# Reading an antibody interface with a DUF2384 protein

One tyrosine stands out on our target, a DUF2384 domain-containing protein from Bacteroidota: it sits in a helix where both chains of an antibody Fv meet it.

Target sequence: MADGLIQEIRDKWLQIIAFVEERFDKKPDLNAILFLIGVRELGELRDTPFSKEEKVHLMHIATCKILSYSGYYEHVGSDQNGWPAWENIIPLPNLGYLEQENLMRQHIVEYFEYEEIIQFH

Starting Fv: VH: QVQLVQSGAEVKKPGASVKVSCKASGYTFTYYRINWMRQAPGQGLEWMGWINPNNGSTTYADKFQGRVTFTLDTSISTAYMELSRLRSDDTAVYYCARSPIFGLDLRLDKWGQGTLVTVSS VL: DVVMTQSPLSLPVTLGQPASISCRSSQSLVSYFDNNFLHWYLQKPGQSPQLLIYLASNRAWGVPDRFSGSGSGTDFTLKISRVEAEDVGVYYCMQIAYLPLTFGQGTKLEIK

In silico complex, binder last:
């Protein structure tokens, strides 16, 4: 991957981190950002804390949403609990986790940009 | 309560095949890859590859390409590893372990108990 | 393939003393986002491996704070501040940055 593209994604990523830290008083890791995206895609606040399994499910929903920009997933309705349901359309790439990190962060940056959550500098 | 339970020990002759099962419980099977490792007696750990239960895609380490096959039965949350054309140096304990499909923590955090496969004349 | 080299391969330690294990990779494991894609595992006698440290420096759930990981790029260290009898086993580093995933040779820790 070209160094210039990676640097741009890194710069935008730092802006996402600052944005989230400002709102939640904590520096988020990737899983926290995926969780927050999943909660936003669910569309409703809950009175009760999410279970560990529910948090994993929300991170999966977030992953499907962001990877749908590249055609990997398609939204197919709601599951039995009313949560967004996704279908894998194109096989996910077999990547080592260094390359997987780049893929995930690129699509997260795109989410914040496309959803107009942040205007990047 | 997350568990990976493997099938019992096997004794095989050279040239035969072996199929080891790995039954998962306590978590959503399709959110984690199943990795396969082996450990020859008195030796270190060796990664053989993984399978993505979400879409069935597989990655095999080059050393095992052509001799190993990973399969799934998602209806019973079970993964299988089949190794063919066994040789005496395939004698090892074989392990399954889960890792998240995406995310940065990419841990093999839960391992099966291991399955001893002995290949002898 | 990324080659992972551990040192020492055998580590006899007096109970209560510190221990240090080195792991070196043939390629850098640090990302542009400062994540080091290296884990440490302990395999106690007769058991499956268990995760100790993930992403070079983070303790896994339930791991005592006498275990710590450090390093970046190609050079990584696992330290045990005070070795206890339950720490006996073989320690493995594992890189997850590139396929195939690869382990170090292992470091066997024994009480003198």
């Amino acid at each position: 991957m070209a160094d210039g593209l990676i640097q741009e994604i890194r710069d935008k990523w730092l802006q996402i981190i600052a944005f989230v830290e400002e709102r939640f008083d904590k520096k988020p890791d990737l899983n926290a950002i995926l969780f927050l995206i999943g909660v936003r895609e669910l569309g409703e606040l809950r009175d009760t804390p999410f279970s560990k399994e529910e948090k994993v499910h929300l991170m999966h929903i977030a992953t499907c949403k962001i990877l749908s920009y590249s055609g990997y997933y398609e939204h197919v309705g709601s599951d039995q609990n009313g949560w967004p349901a996704w279908e894998n359309i194109i096989p996910l790439p077999n990547l080592g986790y260094l390359e997987q990190e780049n893929l995930m962060r690129q699509h997260i940056v795109e989410y914040f940009e496309y959803e107009e959550i942040i205007q990047f500098h | 309560q997350v568990q990976l339970v493997q099938s019992g020990a096997e004794v095989k002759k050279p040239g035969a095949s072996v199929k080891v099962s790995c039954k998962a419980s306590g978590y959503t099977f399709t959110y984690y890859r199943i990795n396969w490792m082996r450990q020859a007696p008195g030796q270190g750990l060796e990664w053989m590859g993984w399978i993505n239960p979400n879409n069935g895609s597989t990655t095999y380490a080059d050393k095992f390409q052509g001799r190993v096959t990973f399969t799934l039965d998602t209806s019973i949350s079970t993964a299988y590893m089949e190794l063919s054309r066994l040789r005496s140096d395939d004698t090892a304990v074989y392990y399954c372990a889960r890792s998240p499909i995406f995310g940065l923590d990419l841990r093999l955090d839960k391992w099966g108990q291991g399955t001893l496969v002995t290949v002898s004349s | 393939d990324v080659v992972m080299t551990q040192s020492p391969l055998s580590l006899p330690v007096t109970l209560g003393q510190p221990a240090s294990i080195s792991c070196r990779s043939s390629q850098s494991l640090v990302s542009y986002f400062d994540n080091n894609f290296l884990h440490w595992y302990l395999q106690k006698p007769g058991q499956s491996p268990q995760l100790l440290i993930y992403l070079a420096s983070n303790r896994a759930w339930g791991v005592p704070d006498r275990f710590s990981g450090s390093g970046s790029g190609t050079d990584f260290t696992l330290k045990i501040s005070r070795v206890e009898a339950e720490d006996v086993g073989v320690y493995y580093c594992m890189q997850i940055a590139y396929l195939p995933l690869t382990f170090g040779q292992g470091t066997k820790l024994e009480i003198k």

That residue is target Tyr97. Binder residues are labelled HC (heavy chain) or LC (light chain) and numbered sequentially along each chain. All structures and effects here come from computation and interface scoring, with nothing measured at the bench. Each trial modifies the incumbent, the best design so far, and is compared with it.

## Trial 1

Q: HC Asp105 in CDR-H3 grazes target Asn31, while LC Ala97 in CDR-L3 hydrogen-bonds, backbone to backbone, with target Tyr97 and Leu98. What follows from alanine in place of HC Asp105 and phenylalanine in place of LC Ala97?

A: Predicted affinity falls sharply, and no reliable pose emerges. A ring may crowd the closely paired backbones, though either change could be responsible.

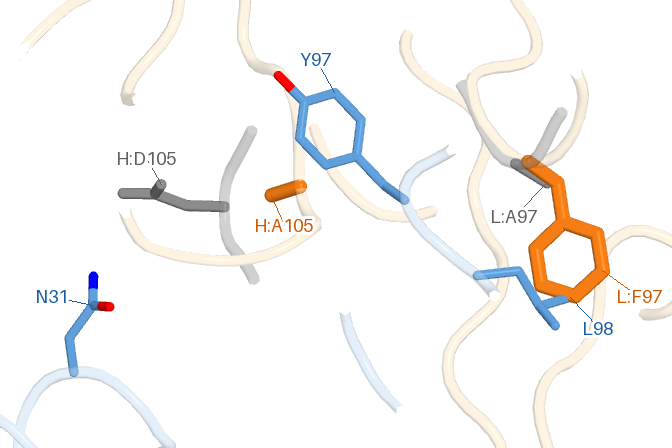
Alanine at HC 105 and phenylalanine at LC 97 (new side chains orange, old gray) are overlaid near target Asn31, Tyr97 and Leu98 (blue). Only one of the repeated predictions is pictured each time, with dashes for its possible hydrogen bonds; a bond that most other predictions lack is treated as absent in the text.

## Trial 2

Q: LC Phe37 in CDR-L1 lies against target Tyr97, Leu98 and Glu101. How does leucine in place of Phe37 fare?

A: It is far inferior by the score, and the complex cannot be modelled confidently. Leucine is also hydrophobic, so the ring's breadth probably matters.

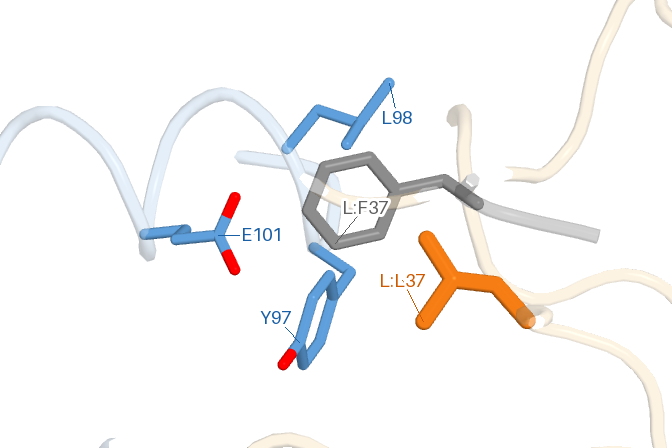
Leucine at LC 37 appears with target Tyr97, Leu98 and Glu101.

## Trial 3

Q: HC Tyr31 in CDR-H1 covers target Val56, His57 and His60. What about arginine in place of Tyr31?

A: The change is computed to be strongly unfavorable, leaving the pose uncertain. A long, positive side chain may suit this valine and histidine patch poorly.

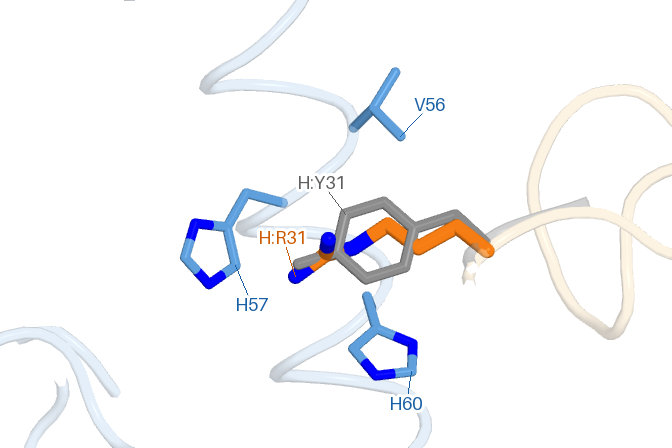
Arginine at HC 31 is shown with target Val56, His57 and His60.

## Trial 4

Q: Against those same three target residues, what does threonine in place of HC Tyr31 do?

A: Predicted affinity holds about level, and tyrosine stays. Threonine keeps only the contact with target Val56, while HC Thr59 gains packing against target Asn94. A small, branched side chain apparently suffices.

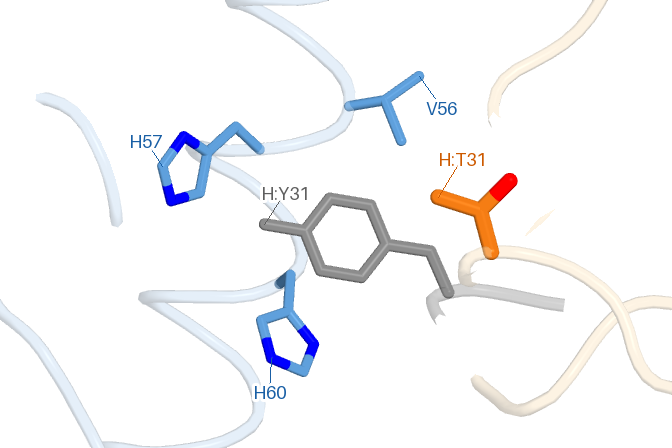
Threonine at HC 31 is drawn with target Val56, His57 and His60.

## Trial 5

Q: HC Asn55 in CDR-H2 hydrogen-bonds to target Asn88, and HC Leu104 in CDR-H3 touches target Leu30 and Glu101. What comes of serine in place of Asn55 with tryptophan in place of Leu104?

A: Predicted affinity rises, and both changes enter the incumbent. Serine only brushes target Asn88; tryptophan meets target Met59 and His60 and makes a backbone hydrogen bond with Asn31. The larger ring may fill space better, but this trial cannot divide the credit.

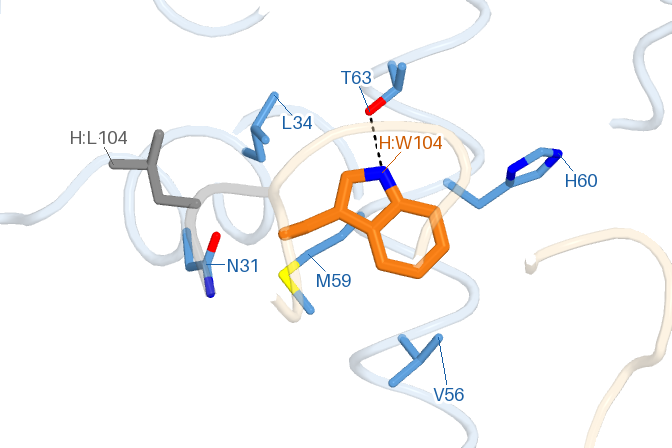
Tryptophan at HC 104, with the old leucine overlaid, appears among target Asn31, Met59 and His60.

## Trial 6

Q: HC Tyr31 now also hydrogen-bonds to target His57, and LC Tyr98 in CDR-L3 rests on target Leu98 and Glu99. What happens with glutamine in place of HC Tyr31 and histidine in place of LC Tyr98?

A: The pair is predicted to impair binding severely and yields no trustworthy pose. Lost packing at either position could be the cause.

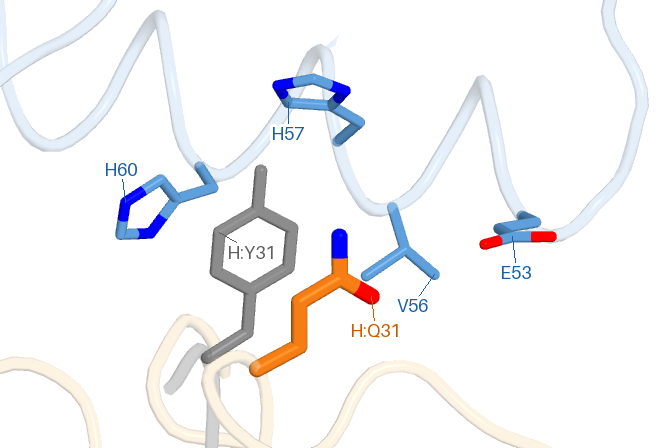
Glutamine at HC 31 is overlaid near target Glu53, Val56, His57 and His60.

## Trial 7

Q: HC Asn54 in CDR-H2 scarcely reaches target Tyr73 and Asn88, both in strands. How does glutamate in place of Asn54 compare?

A: It is superior by the score and is carried forward. Glutamate packs against both residues and hydrogen-bonds to target Tyr73, probably because its extra length brings an acceptor to the hydroxyl.

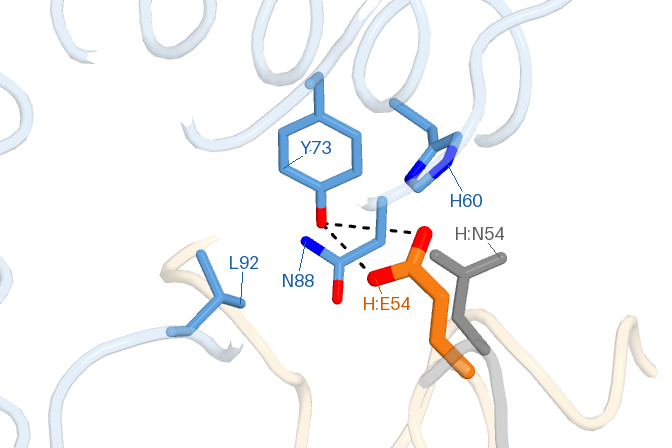
Glutamate at HC 54 is shown with target His60, Tyr73 and Asn88.

## Trial 8

Q: HC Leu106 in CDR-H3 and LC Phe37 both press against target Tyr97. What results from methionine in place of Leu106 and arginine in place of Phe37?

A: Predicted affinity falls steeply, with no dependable pose. Losing the ring is a plausible cause, given trial 2, but methionine's part is unresolved.

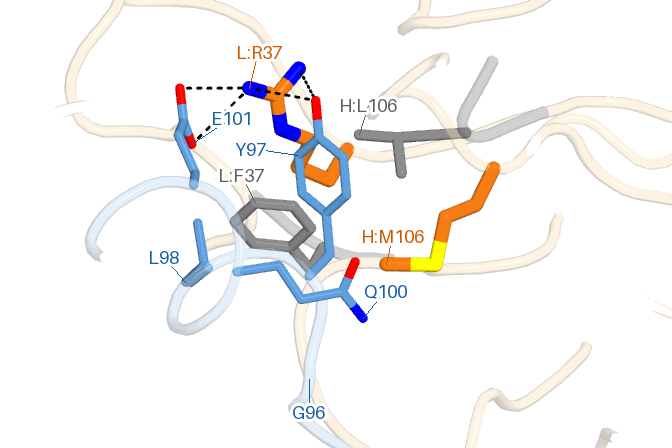
Methionine at HC 106 and arginine at LC 37 appear with target Tyr97, Leu98 and Glu101.

## Trial 9

Q: LC Phe33 in CDR-L1 sits among target Ile6, Arg10, Trp13, Glu101 and Arg105. What does glutamine in place of Phe33 bring?

A: The variant is far inferior by the score. Glutamine retains only target Trp13 and Arg105, and HC Ser99 loses its hydrogen bond to target Tyr97. A flat ring likely spans the nonpolar parts of these side chains better than an amide.

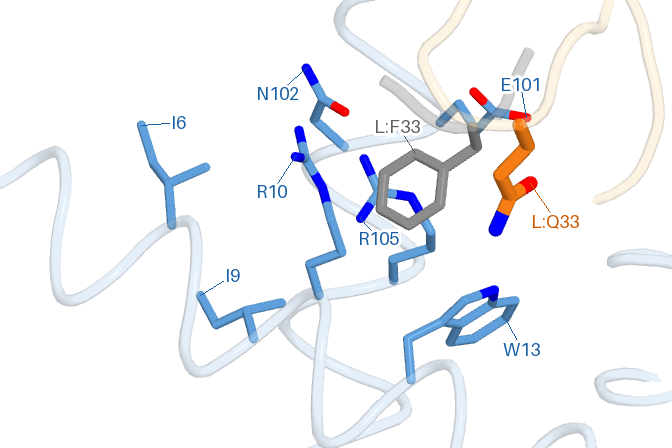
Glutamine at LC 33 is drawn with target Ile6, Arg10, Trp13, Glu101 and Arg105.

## Trial 10

Q: HC Ile101 in CDR-H3 skims target Leu92, Tyr97 and Gln100. What about leucine in place of Ile101?

A: The change is computed to be about neutral and is not kept. Leucine still skims the latter two, and such light contact probably discriminates little between isomers.

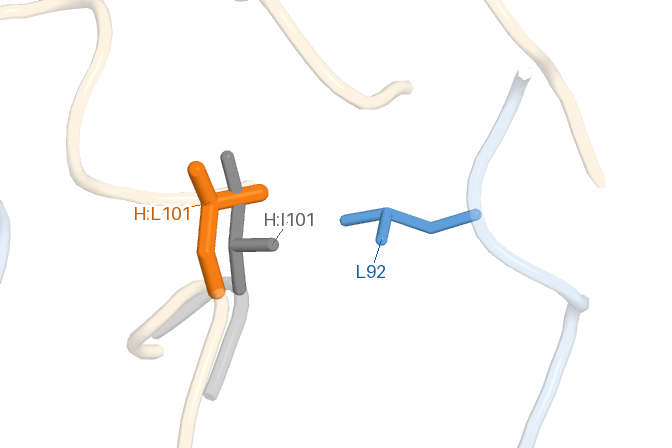
Leucine at HC 101 appears with target Leu92.

## Trial 11

Q: In the incumbent, HC Arg33 in CDR-H1 lightly touches target Pro93, Tyr97 and Gln100. How does phenylalanine in place of Arg33 fare?

A: It is predicted to improve binding and joins the incumbent. The ring only grazes target Tyr97 and Gln100, so its own contacts explain little. HC Ser99 gains packing against target Tyr97, suggesting an indirect benefit.

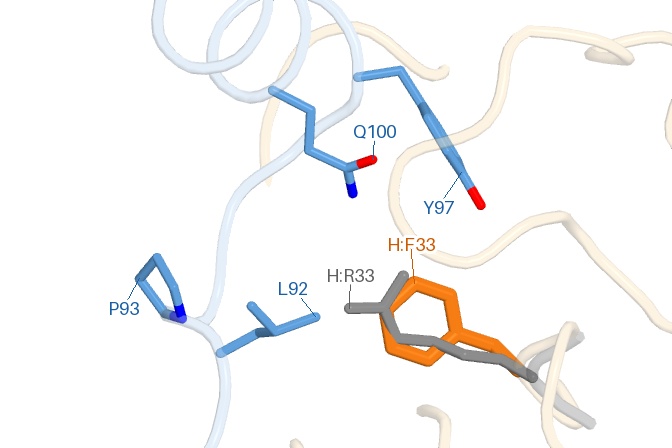
Phenylalanine at HC 33 is shown with target Pro93, Tyr97 and Gln100.

## Trial 12

Q: HC Tyr31 still covers target Val56, His57 and His60. What follows from serine in place of Tyr31?

A: Predicted affinity falls, so tyrosine remains. Serine makes only glancing contact with target His60. It lacks threonine's methyl group, which suggests that some nonpolar contact with target Val56 matters.

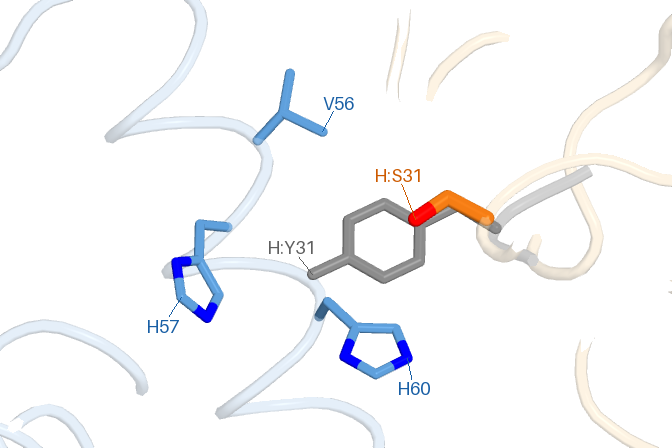
Serine at HC 31 appears with target Val56, His57 and His60.

## Trial 13

Q: HC Trp104 currently makes a backbone hydrogen bond with target Asn31. What happens with the original leucine in place of Trp104?

A: The two are about equal by the score, and tryptophan stays. Leucine lies against target Met59, so either hydrophobic residue seems adequate. HC Ser55 may therefore have contributed in trial 5, although the surrounding design has since changed.

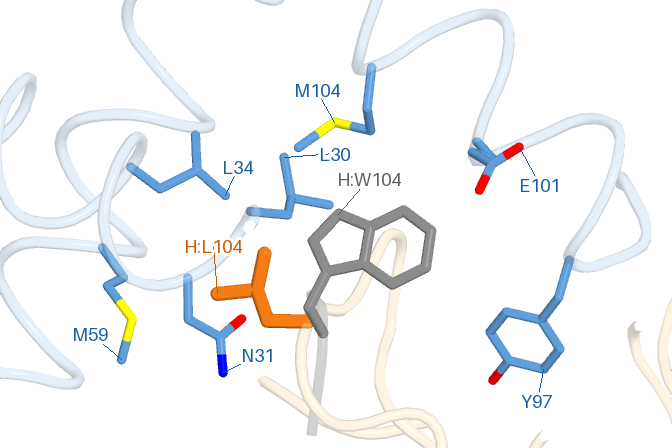
Leucine at HC 104 is drawn with target Leu30, Asn31 and Met59.

## Trial 14

Q: HC Glu54 hydrogen-bonds to target Tyr73 and packs against it and Asn88. What does the original asparagine do in place of Glu54?

A: The change is computed to be unfavorable, and glutamate is retained. Asparagine hardly reaches either residue and loses the hydrogen bond, supporting the inference from trial 7.

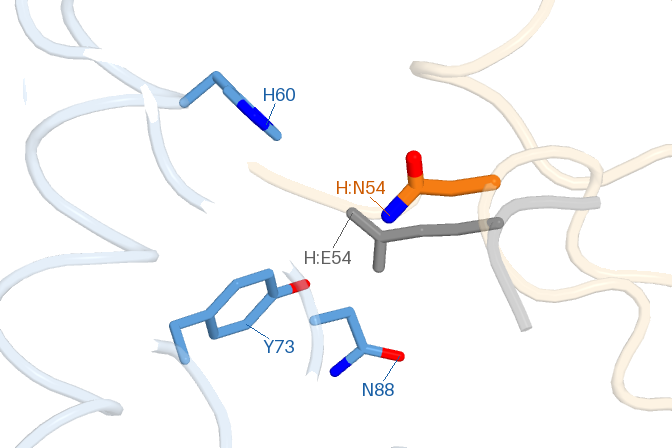
Asparagine at HC 54 appears with target His60, Tyr73 and Asn88.

## Trial 15

Q: LC Ser31 in CDR-L1 touches target Leu98 and hydrogen-bonds to target Glu101. How does phenylalanine in place of Ser31 compare?

A: It is predicted to impair binding greatly, and no convincing pose is found. The ring cannot donate that hydrogen bond and may also be too bulky.

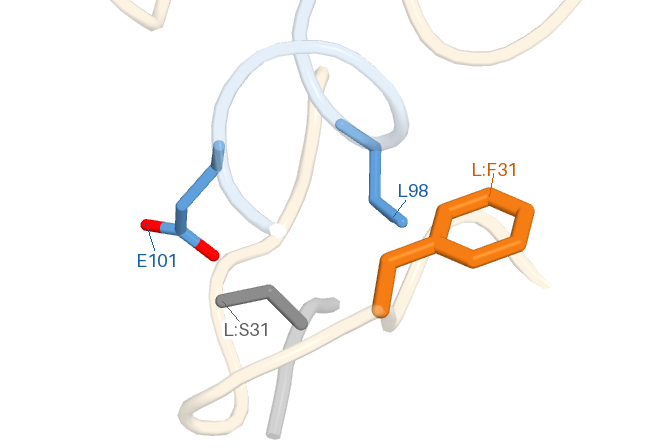
Phenylalanine at LC 31 is overlaid near target Leu98 and Glu101.

## Trial 16

Q: HC Ser55 brushes target Asn88, and LC Leu29 in CDR-L1 brushes target Leu98. What comes of lysine in place of Ser55 with phenylalanine in place of Leu29?

A: Together they are computed to be strongly unfavorable. Lysine hydrogen-bonds to the backbone of target Asn88 and packs against it and Ile89, while phenylalanine finds no lasting contact. HC Trp50 and Ser99 lose their hold on target Tyr97, which probably outweighs the gains; either change could be responsible.

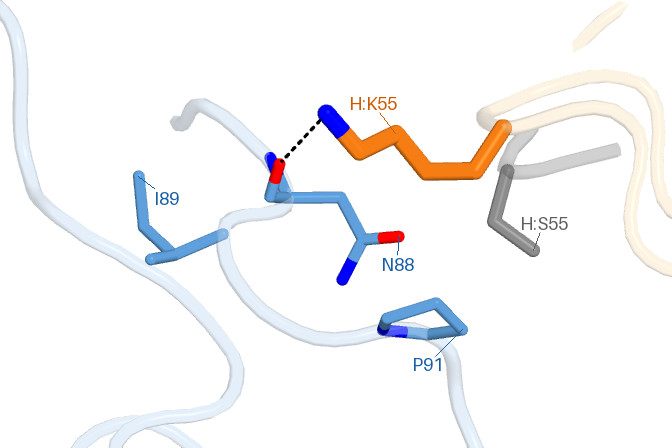
Lysine at HC 55 is shown with target Asn88, Ile89 and Pro91.

## What this target wants

The best design is the incumbent from trial 11, carrying HC Phe33, Glu54, Ser55 and Trp104. Its predicted affinity is far above that of the start, and its interface is modelled confidently.

Final Fv: VH: QVQLVQSGAEVKKPGASVKVSCKASGYTFTYYFINWMRQAPGQGLEWMGWINPESGSTTYADKFQGRVTFTLDTSISTAYMELSRLRSDDTAVYYCARSPIFGWDLRLDKWGQGTLVTVSS VL: DVVMTQSPLSLPVTLGQPASISCRSSQSLVSYFDNNFLHWYLQKPGQSPQLLIYLASNRAWGVPDRFSGSGSGTDFTLKISRVEAEDVGVYYCMQIAYLPLTFGQGTKLEIK

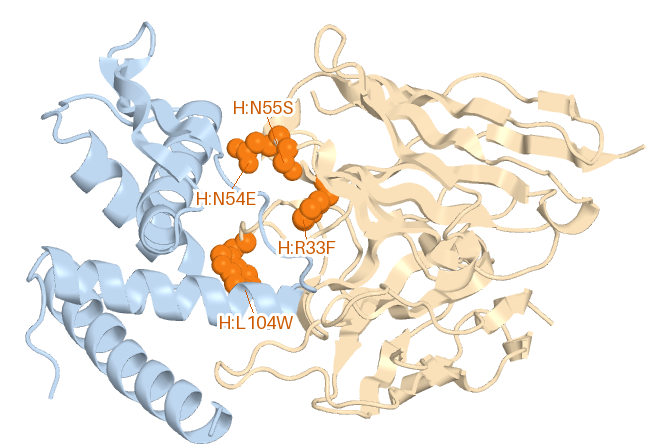
The whole final complex shows the target in pale blue, the binder in pale orange and the changed side chains as orange spheres.

The predictions favor enclosing target Tyr97 with HC Trp50, Ser99, Pro100 and Leu106 and LC Phe37, while LC Ile96 and Ala97 pair with the target's backbone. They favor aromatic rings at LC 33 and 37, a small hydrogen-bond donor at LC 31 for target Glu101, glutamate at HC 54 to reach target Tyr73, and phenylalanine over arginine at HC 33.

By the score, HC 31 accepts tyrosine or threonine, both of which reach target Val56, and HC 101 and 104 tolerate the hydrophobic alternatives tried. The predictions argue against arginine or serine at HC 31, against removing those light-chain rings or putting one at LC 31, and against gaining peripheral contacts at the expense of those around target Tyr97.